# Swaps in a minibinder against an archaeal HTH asnC-type protein

The target was an HTH asnC-type domain-containing protein from Archaea.

Target sequence: MTTSVKLDELDLDILRHLNTDARKSYRDIAREVKASISTVSNRIRRLEAEGVITGYAPLIDESKLGFDVMAVVGVEIHKGKLLDVQRRIAKDDRVTHVYDVTGEWDSIVVVRLRNTRELDAFIKRLGSMEYVENTYTQVVLNVVKEERRVLL

Starting binder sequence: EEEIEVPEEDFLDFLDLFHELVRLARANGLTREELRRAASESDNEYLVLGFRSSRRPDAGGGERRFTVVVYPAQ

Here is the predicted structure of the unmutated complex.
């Protein structure tokens, strides 16, 4: 049995405005969606409580903070150890994504680093983890698009 | 494509060399296809595709084999 959050068009309009600029005040959102401030406030609190809104964070251009190296790593993991290894990889703060995937690799890992010395260390640390059999690292040439916000 | 084994201590040097190419390609807006074409038209014999780490099955467990995966130029 699947329980889903029931969203109406007002909920979606509020989410669209927050996706555009989450710093908007409840007053500004209310004006734009043509609802009372209390209605918007209650809807946002419900969306947060039900886990539709999971958090707020600024969008940051990591390259301006010196994160100049990005890599996509395929990882082959010993049969029966997949989840254990993936959890350990996910604890590394430099790792931004760990996917359990179909296909040739057991996991796809995305990492963002300052330089090649950090990438070398990451590759060697990853390869030395118990049950990691094989890794294949591709250095990202360009990020053509990166978007976490779903179009509503 | 081919794999060229490299000593572990040289692995960073290959990453550095490749990253300088990535930085140049990024600065000039080059695509992967443009990079491949430039490599095939130059004195370079190889275009680097990726970096592999694997266990050595025959070297007494735990040792890692490091390879650079390349595309040979014509």

All structures and effects on binding described here came from computation, not from experiment.

## 1. Positions 11, 32 and 53

Tyrosine in place of the binder's Phe11, leucine in place of Arg32 and histidine in place of Ser53 were together predicted to impair binding. Each position kept its contacts, and His53 also reached target Gly127. Binder Arg64, which lay against that same glycine, lost its hydrogen bonds to target Val132 and Glu133. Histidine may have crowded it, though no swap was tested alone. The starting design remained the template.

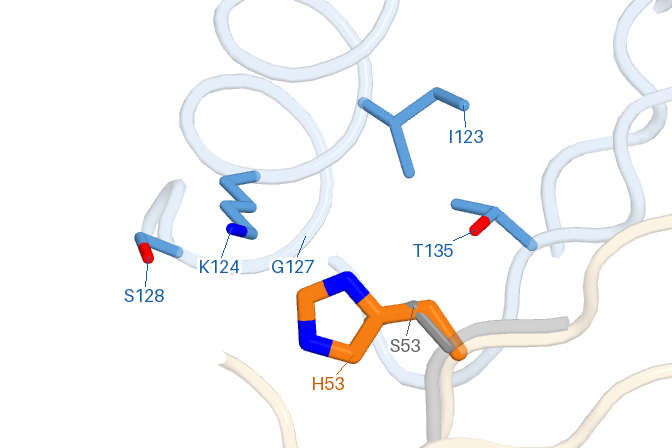
Histidine (orange) in place of Ser53 (gray), with target Gly127, Ser128 and Thr135 (blue). Each close-up shows one of several predicted models, with close polar atoms joined by dashes; the description keeps to bonds found in a majority of the models.

## 2. Positions 30, 32 and 55

With isoleucine in place of Leu30, leucine in place of Arg32 and alanine in place of Arg55, predicted affinity decreased. Ala55 still paired with the backbone of target Glu133, but a methyl group could not reproduce arginine's hydrogen bond to the backbone of target Val132. That loss plausibly contributed.

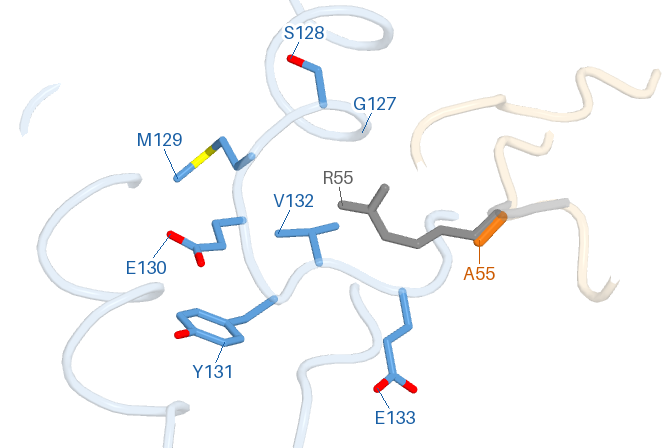
Alanine in place of Arg55, beside target residues Gly127 through Glu133.

## 3. Position 12

Glutamate in place of Leu12 was predicted to be neutral. Leucine had rested against target Thr116, Arg117 and Asp120. Glutamate left the threonine and formed a salt bridge with the arginine, but also sat near the negatively charged aspartate. Attraction and repulsion may have cancelled, and the template kept leucine.

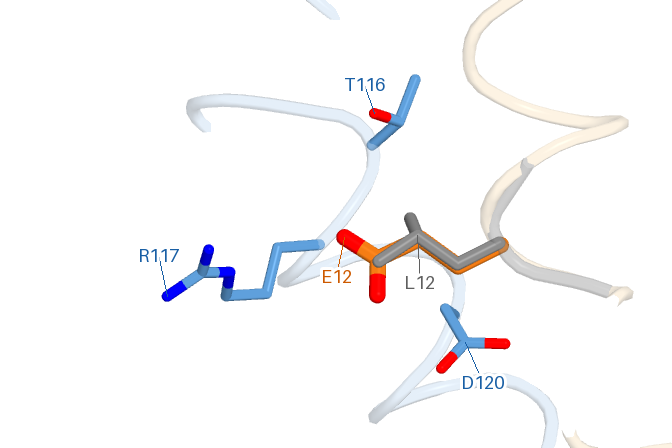
Glutamate in place of Leu12, with target Thr116, Arg117 and Asp120.

## 4. Positions 48 and 64

A candidate with isoleucine in place of Val48 and methionine in place of Arg64 was predicted to improve binding and became the template. Position 48 had no lasting target contact in either form. Met64 stayed against target Gly127 but gave up arginine's hydrogen bonds to the target backbone. Meanwhile, binder Ser53 gained a hydrogen bond to target Thr135, and binder Arg55 to the backbone of target Ser128. An uncharged neighbor may have let both settle more favorably.

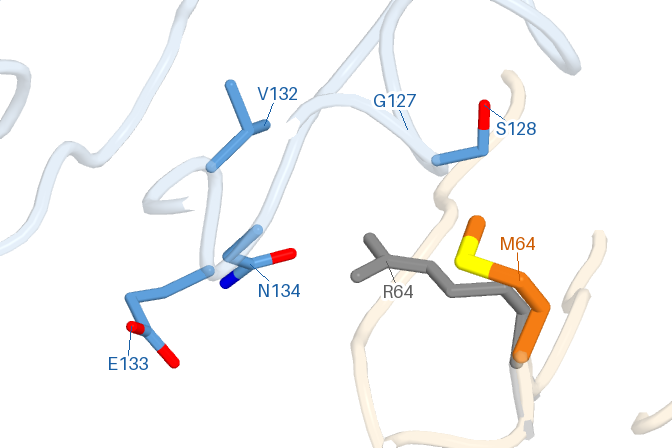
Methionine in place of Arg64, near target Gly127, Ser128, Val132 and Glu133.

## 5. Positions 44 and 54

Proline in place of Asn44, paired with valine in place of Ser54, was predicted to be deleterious. Loop position 44 stayed clear of the target, and valine, like serine, only grazed target Glu133 and Asn134. The contacts did not explain the decline.

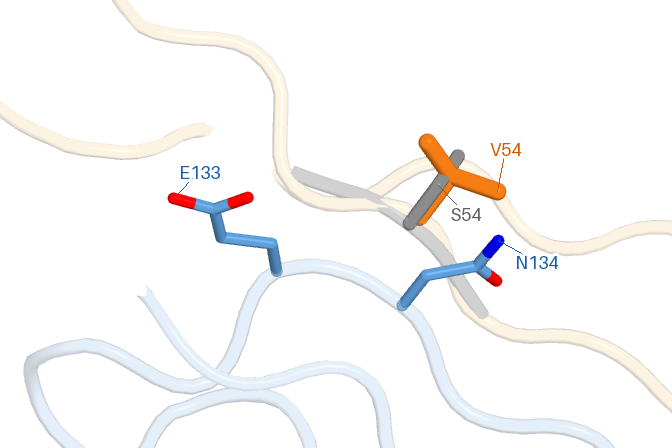
Valine in place of Ser54, with target Glu133 and Asn134.

## 6. Position 22

Leucine in place of Val22 decreased predicted affinity. Both side chains met target Leu141 from the binder's first helix, so the extra carbon won no new partner. One turn along, binder Arg26 lost its hydrogen bond to the backbone of target Val140. The larger residue may have fitted poorly in the available space.

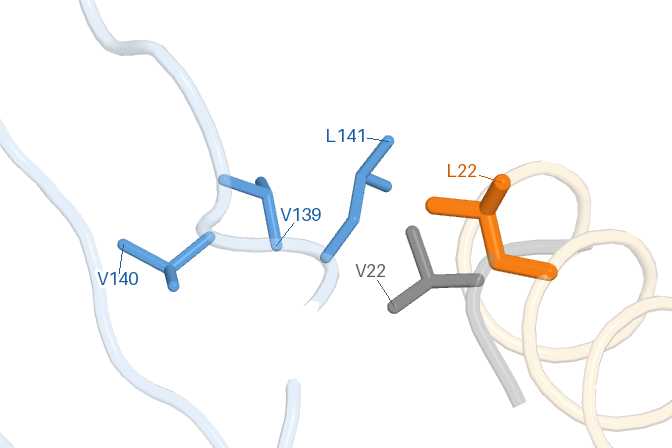
Leucine in place of Val22, beside target Val139, Val140 and Leu141.

## 7. Position 61

Proline in place of Gly61 left predicted affinity essentially unchanged. Neither residue made a stable contact with the target, and the loop apparently tolerated a stiffer backbone without benefiting. The swap was not kept.

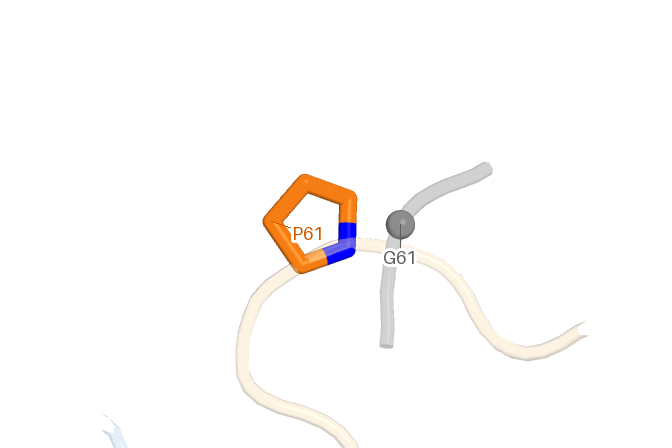
Proline in place of Gly61, with no target residue near enough to be drawn.

## 8. Positions 11, 35 and 52

Tryptophan in place of Phe11, glycine in place of Leu35 and threonine in place of Arg52 were predicted to impair binding severely. Trp11 only skimmed target Ile123 and Lys124, where phenylalanine had packed, and binder Glu8 lost its hold on that lysine. Thr52 largely surrendered arginine's contact with target Tyr136, while glycine may have loosened the second helix. Any of these could have contributed.

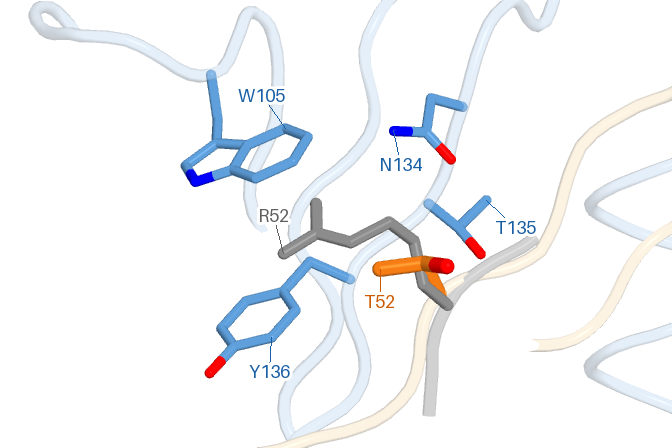
Threonine in place of Arg52, with target Trp105, Asn134, Thr135 and Tyr136.

## 9. Positions 52 and 53

With tyrosine in place of Arg52 and histidine in place of Ser53, predicted affinity decreased sharply. Tyr52 scarcely met target Tyr136. His53 made a hydrogen bond to target Thr135, but serine's backbone-to-backbone pairing with that residue was gone. Such pairing joined the binder's second strand to the target's, so the bulky rings may have disturbed a central attachment.

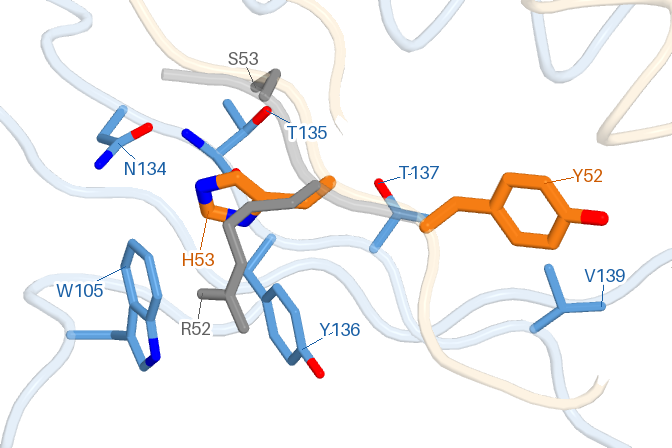
Tyrosine in place of Arg52 and histidine in place of Ser53, with the old binder overlaid on the new pose near target Thr135 and Tyr136.

## 10. Positions 25 and 26

Glycine in place of Ala25 and glutamate in place of Arg26 were predicted to be deleterious. Arg26 had hydrogen-bonded to the backbone of target Asp68, Val140 and Leu141. Glutamate, unable to donate hydrogen bonds to carbonyl oxygens, merely brushed the leucine. Position 25 did not engage the target, although glycine there may have weakened the helix.

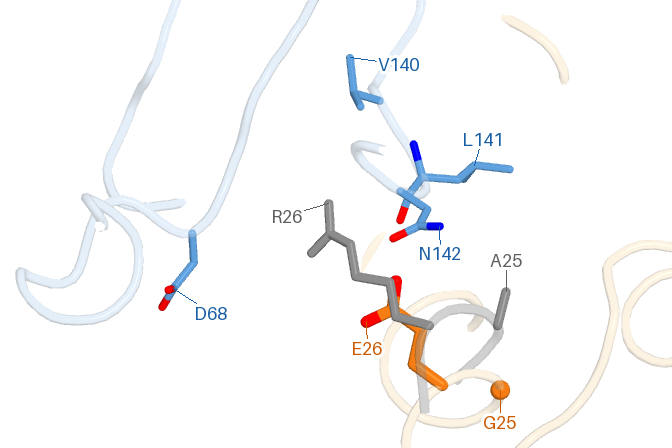
Glycine in place of Ala25 and glutamate in place of Arg26, near target Asp68, Val140 and Leu141.

## 11. Positions 11 and 32

Leucine in place of Phe11 and glutamine in place of Arg32 were predicted to be beneficial, and both entered the template. Leu11 stayed against target Lys124 but no longer reached target Ile123. Gln32, like the arginine before it, touched target Leu141 only lightly. No new contact accounted for the gain, though a smaller residue at position 11 may have seated the helix more easily.

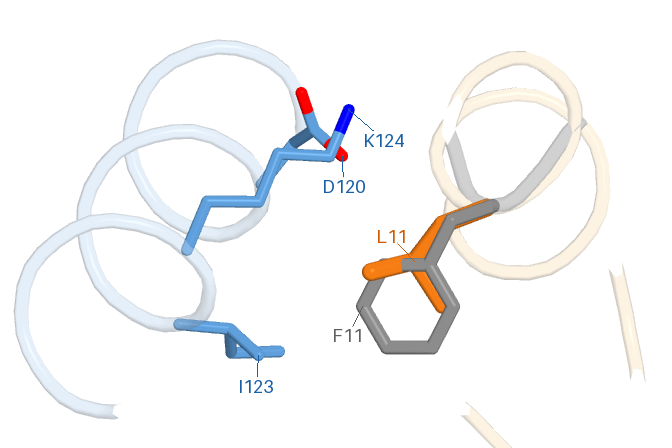
Leucine in place of Phe11, with target Asp120, Ile123 and Lys124.

## 12. Positions 22 and 51

Isoleucine in place of Val22 and methionine in place of Phe51 were predicted to impair binding. Ile22 added contact with target Val139, and Met51 lay against target Thr137 while preserving the backbone pairing there. More contact thus did not help. Excess bulk at position 22 would fit candidate 6, but the methionine's effect could not be separated.

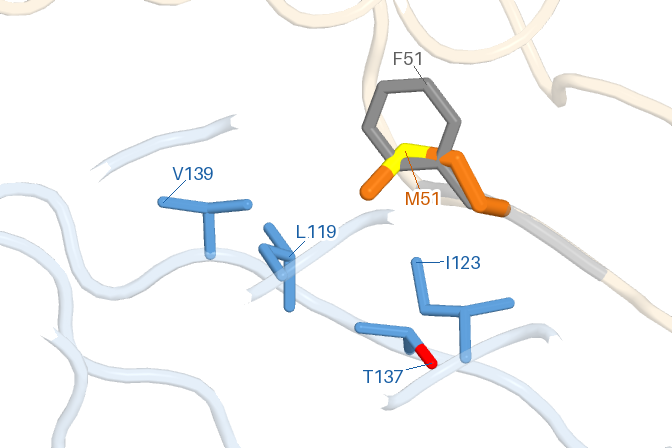
Methionine in place of Phe51, among target Leu119, Ile123, Thr137 and Val139.

## 13. Positions 30, 51 and 52

This candidate carried phenylalanine in place of Leu30, proline in place of Phe51 and phenylalanine in place of Arg52, and its predicted affinity decreased greatly. The strand pairing slipped by a residue: target Thr137 paired with binder position 52 instead of 51, and target Thr135 with 54 instead of 53. Proline, which lacks a backbone amide hydrogen, was a likely cause of the slip.

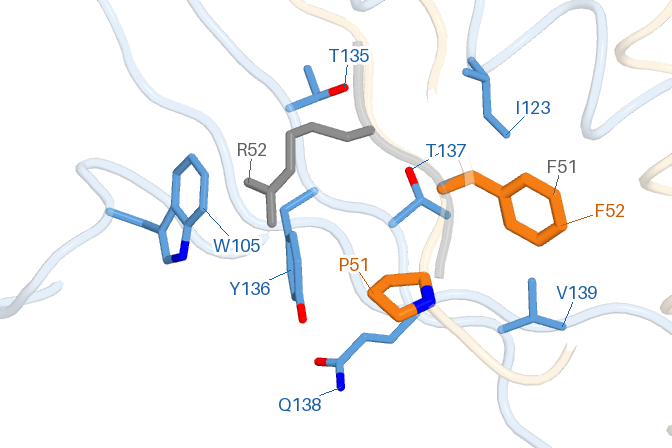
Proline in place of Phe51 and phenylalanine in place of Arg52, along target Thr135 through Val139.

## 14. Positions 15 and 26

Isoleucine in place of Leu15, combined with tyrosine in place of Arg26, was predicted to be deleterious. Ile15 still touched target Thr116 and Asp120 but lost the target's hydrophobic Leu119 and Ile123. Tyr26 leaned on target Asn142 without replacing arginine's hydrogen bonds. Either the poorer burial or the missing bonds could have mattered.

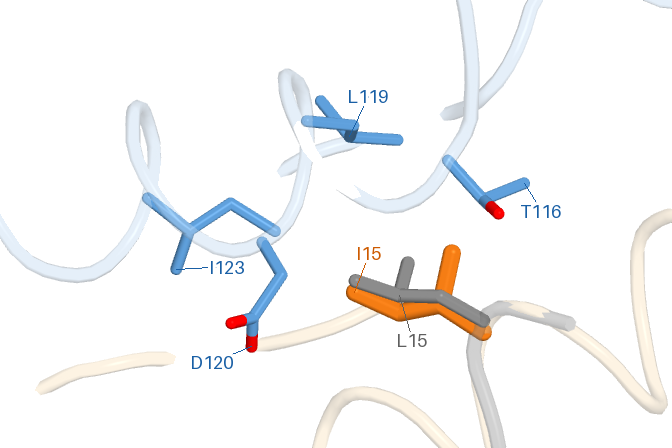
Isoleucine in place of Leu15, with target Thr116, Leu119, Asp120 and Ile123.

## 15. Positions 18 and 51

With leucine in place of Phe18 and asparagine in place of Phe51, predicted affinity decreased. Leu18 maintained contact with target Val139. Asn51 kept the pairing with target Thr137, added a hydrogen bond to it and touched target Ile123. Burying a polar amide among hydrophobic residues may have cost more than that bond returned.

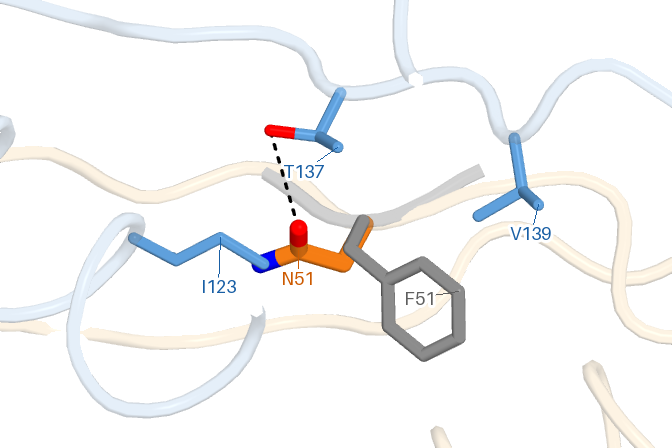
Asparagine in place of Phe51, near target Ile123, Thr137 and Val139.

## 16. Positions 19 and 52

Arginine in place of His19 and glutamate in place of Arg52 were predicted to be strongly deleterious. Arg19 preserved the contacts with target Val69 and Thr116, whereas Glu52 hardly reached target Tyr136. As in candidates 8, 9 and 13, a large decline accompanied the removal of Arg52. Its long chain and flat, positive tip probably suited the aromatic ring, although it was never swapped alone.

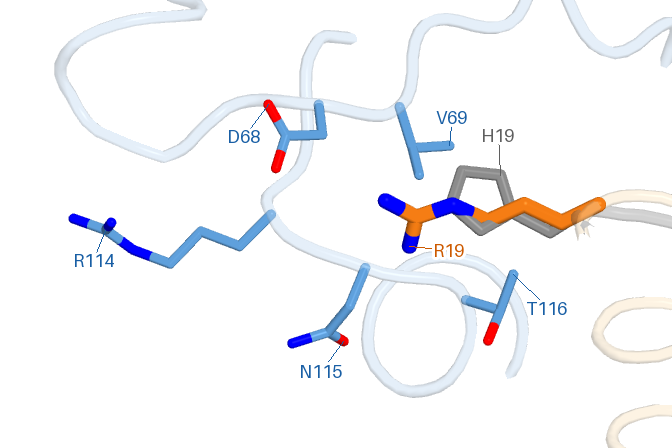
Arginine in place of His19, beside target Asp68, Val69 and Thr116.

## 17. Position 18

Alanine in place of Phe18 was predicted to improve binding and was carried forward. The ring had rested on target Val139, while alanine made no persistent target contact. Losing a contact did not itself explain the gain, but removing bulk may have eased the fit of the first helix.

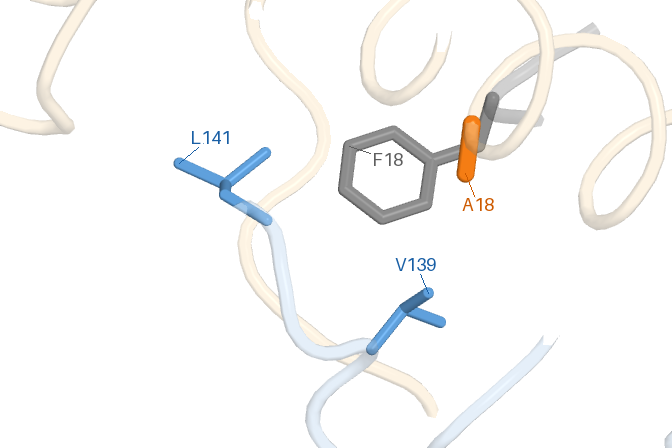
Alanine in place of Phe18, with target Val139 and Leu141.

## 18. Positions 8, 49 and 50

Arginine in place of Glu8, isoleucine in place of Leu49 and lysine in place of Gly50 decreased predicted affinity. Arg8 kept the backbone hydrogen bond to target Lys124 but brought a positive charge beside it, which was probably unfavorable. Ile49 remained marginal to the interface, Lys50 met target Gln138, and binder Val69 lost contact with target Tyr136.

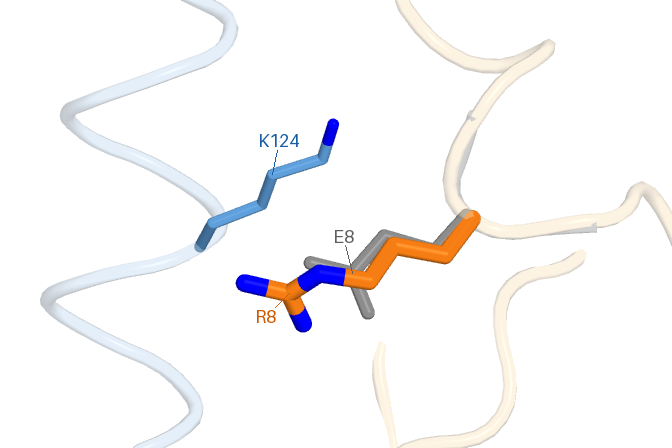
Arginine in place of Glu8, next to target Lys124.

## 19. Positions 21, 22 and 54

With alanine in place of Leu21, alanine in place of Val22 and valine in place of Ser54, predicted affinity increased, and all three were kept. Ala22 still reached target Leu141, Ala21 lay off the interface, and Val54 remained peripheral. Binder Arg26 traded its bonds to target Asp68 and Val140 for contact with target Asn142, and binder Met64 reached target Lys124. A benefit from less bulk at position 22 would agree with candidates 6 and 12, but was not isolated.

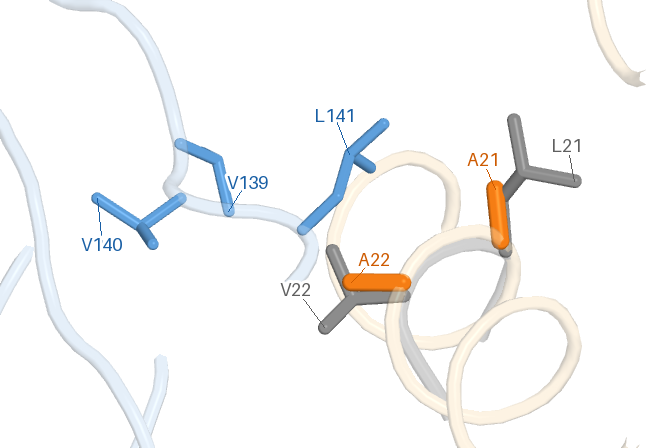
Alanine in place of both Leu21 and Val22, near target Val139, Val140 and Leu141.

## The final design and the target's preferences

Candidate 19 was the best overall, with a confidently modelled interface and far better predicted binding than the start. Its accumulated swaps gave it Leu11, Ala18, Ala21, Ala22, Gln32, Ile48, Val54 and Met64.

Final binder sequence: EEEIEVPEEDLLDFLDLAHEAARLARANGLTQEELRRAASESDNEYLILGFRSVRRPDAGGGEMRFTVVVYPAQ

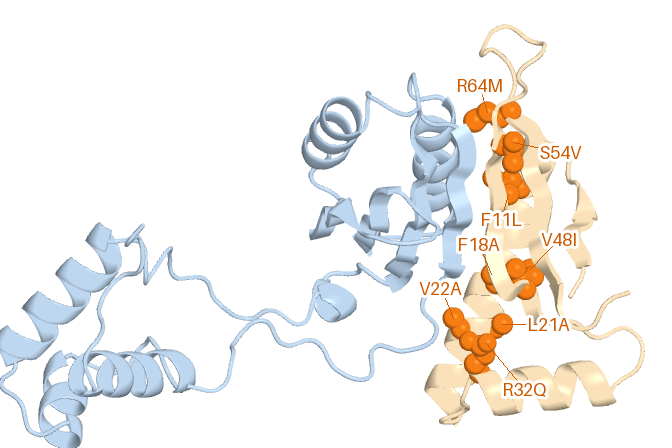
The final complex, with the target pale blue, the binder pale orange and side chains that differ from the start as orange spheres.

The predictions favored a binder strand whose positions 51, 53 and 55 paired with the backbone of target Thr137, Thr135 and Glu133. The preferred side chains were phenylalanine at 51, arginine at 52 against target Tyr136, a small serine at 53 and arginine at 55 bonding to the target's loop backbone, with an uncharged methionine nearby at 64.

On the first helix, they favored leucine at 15 against target Leu119 and Ile123, and arginine at 26 as a donor to the backbone of target Leu141. Modest size fared best around these, with leucine at 11 and alanine at 18 and 22, though only Ala18 was shown to help on its own.

The predictions argued against proline in the paired strand, replacing Arg52, enlarging positions 11, 22 or 53, and placing positive charge beside target Lys124. Most of these cautions were inferred from combined swaps.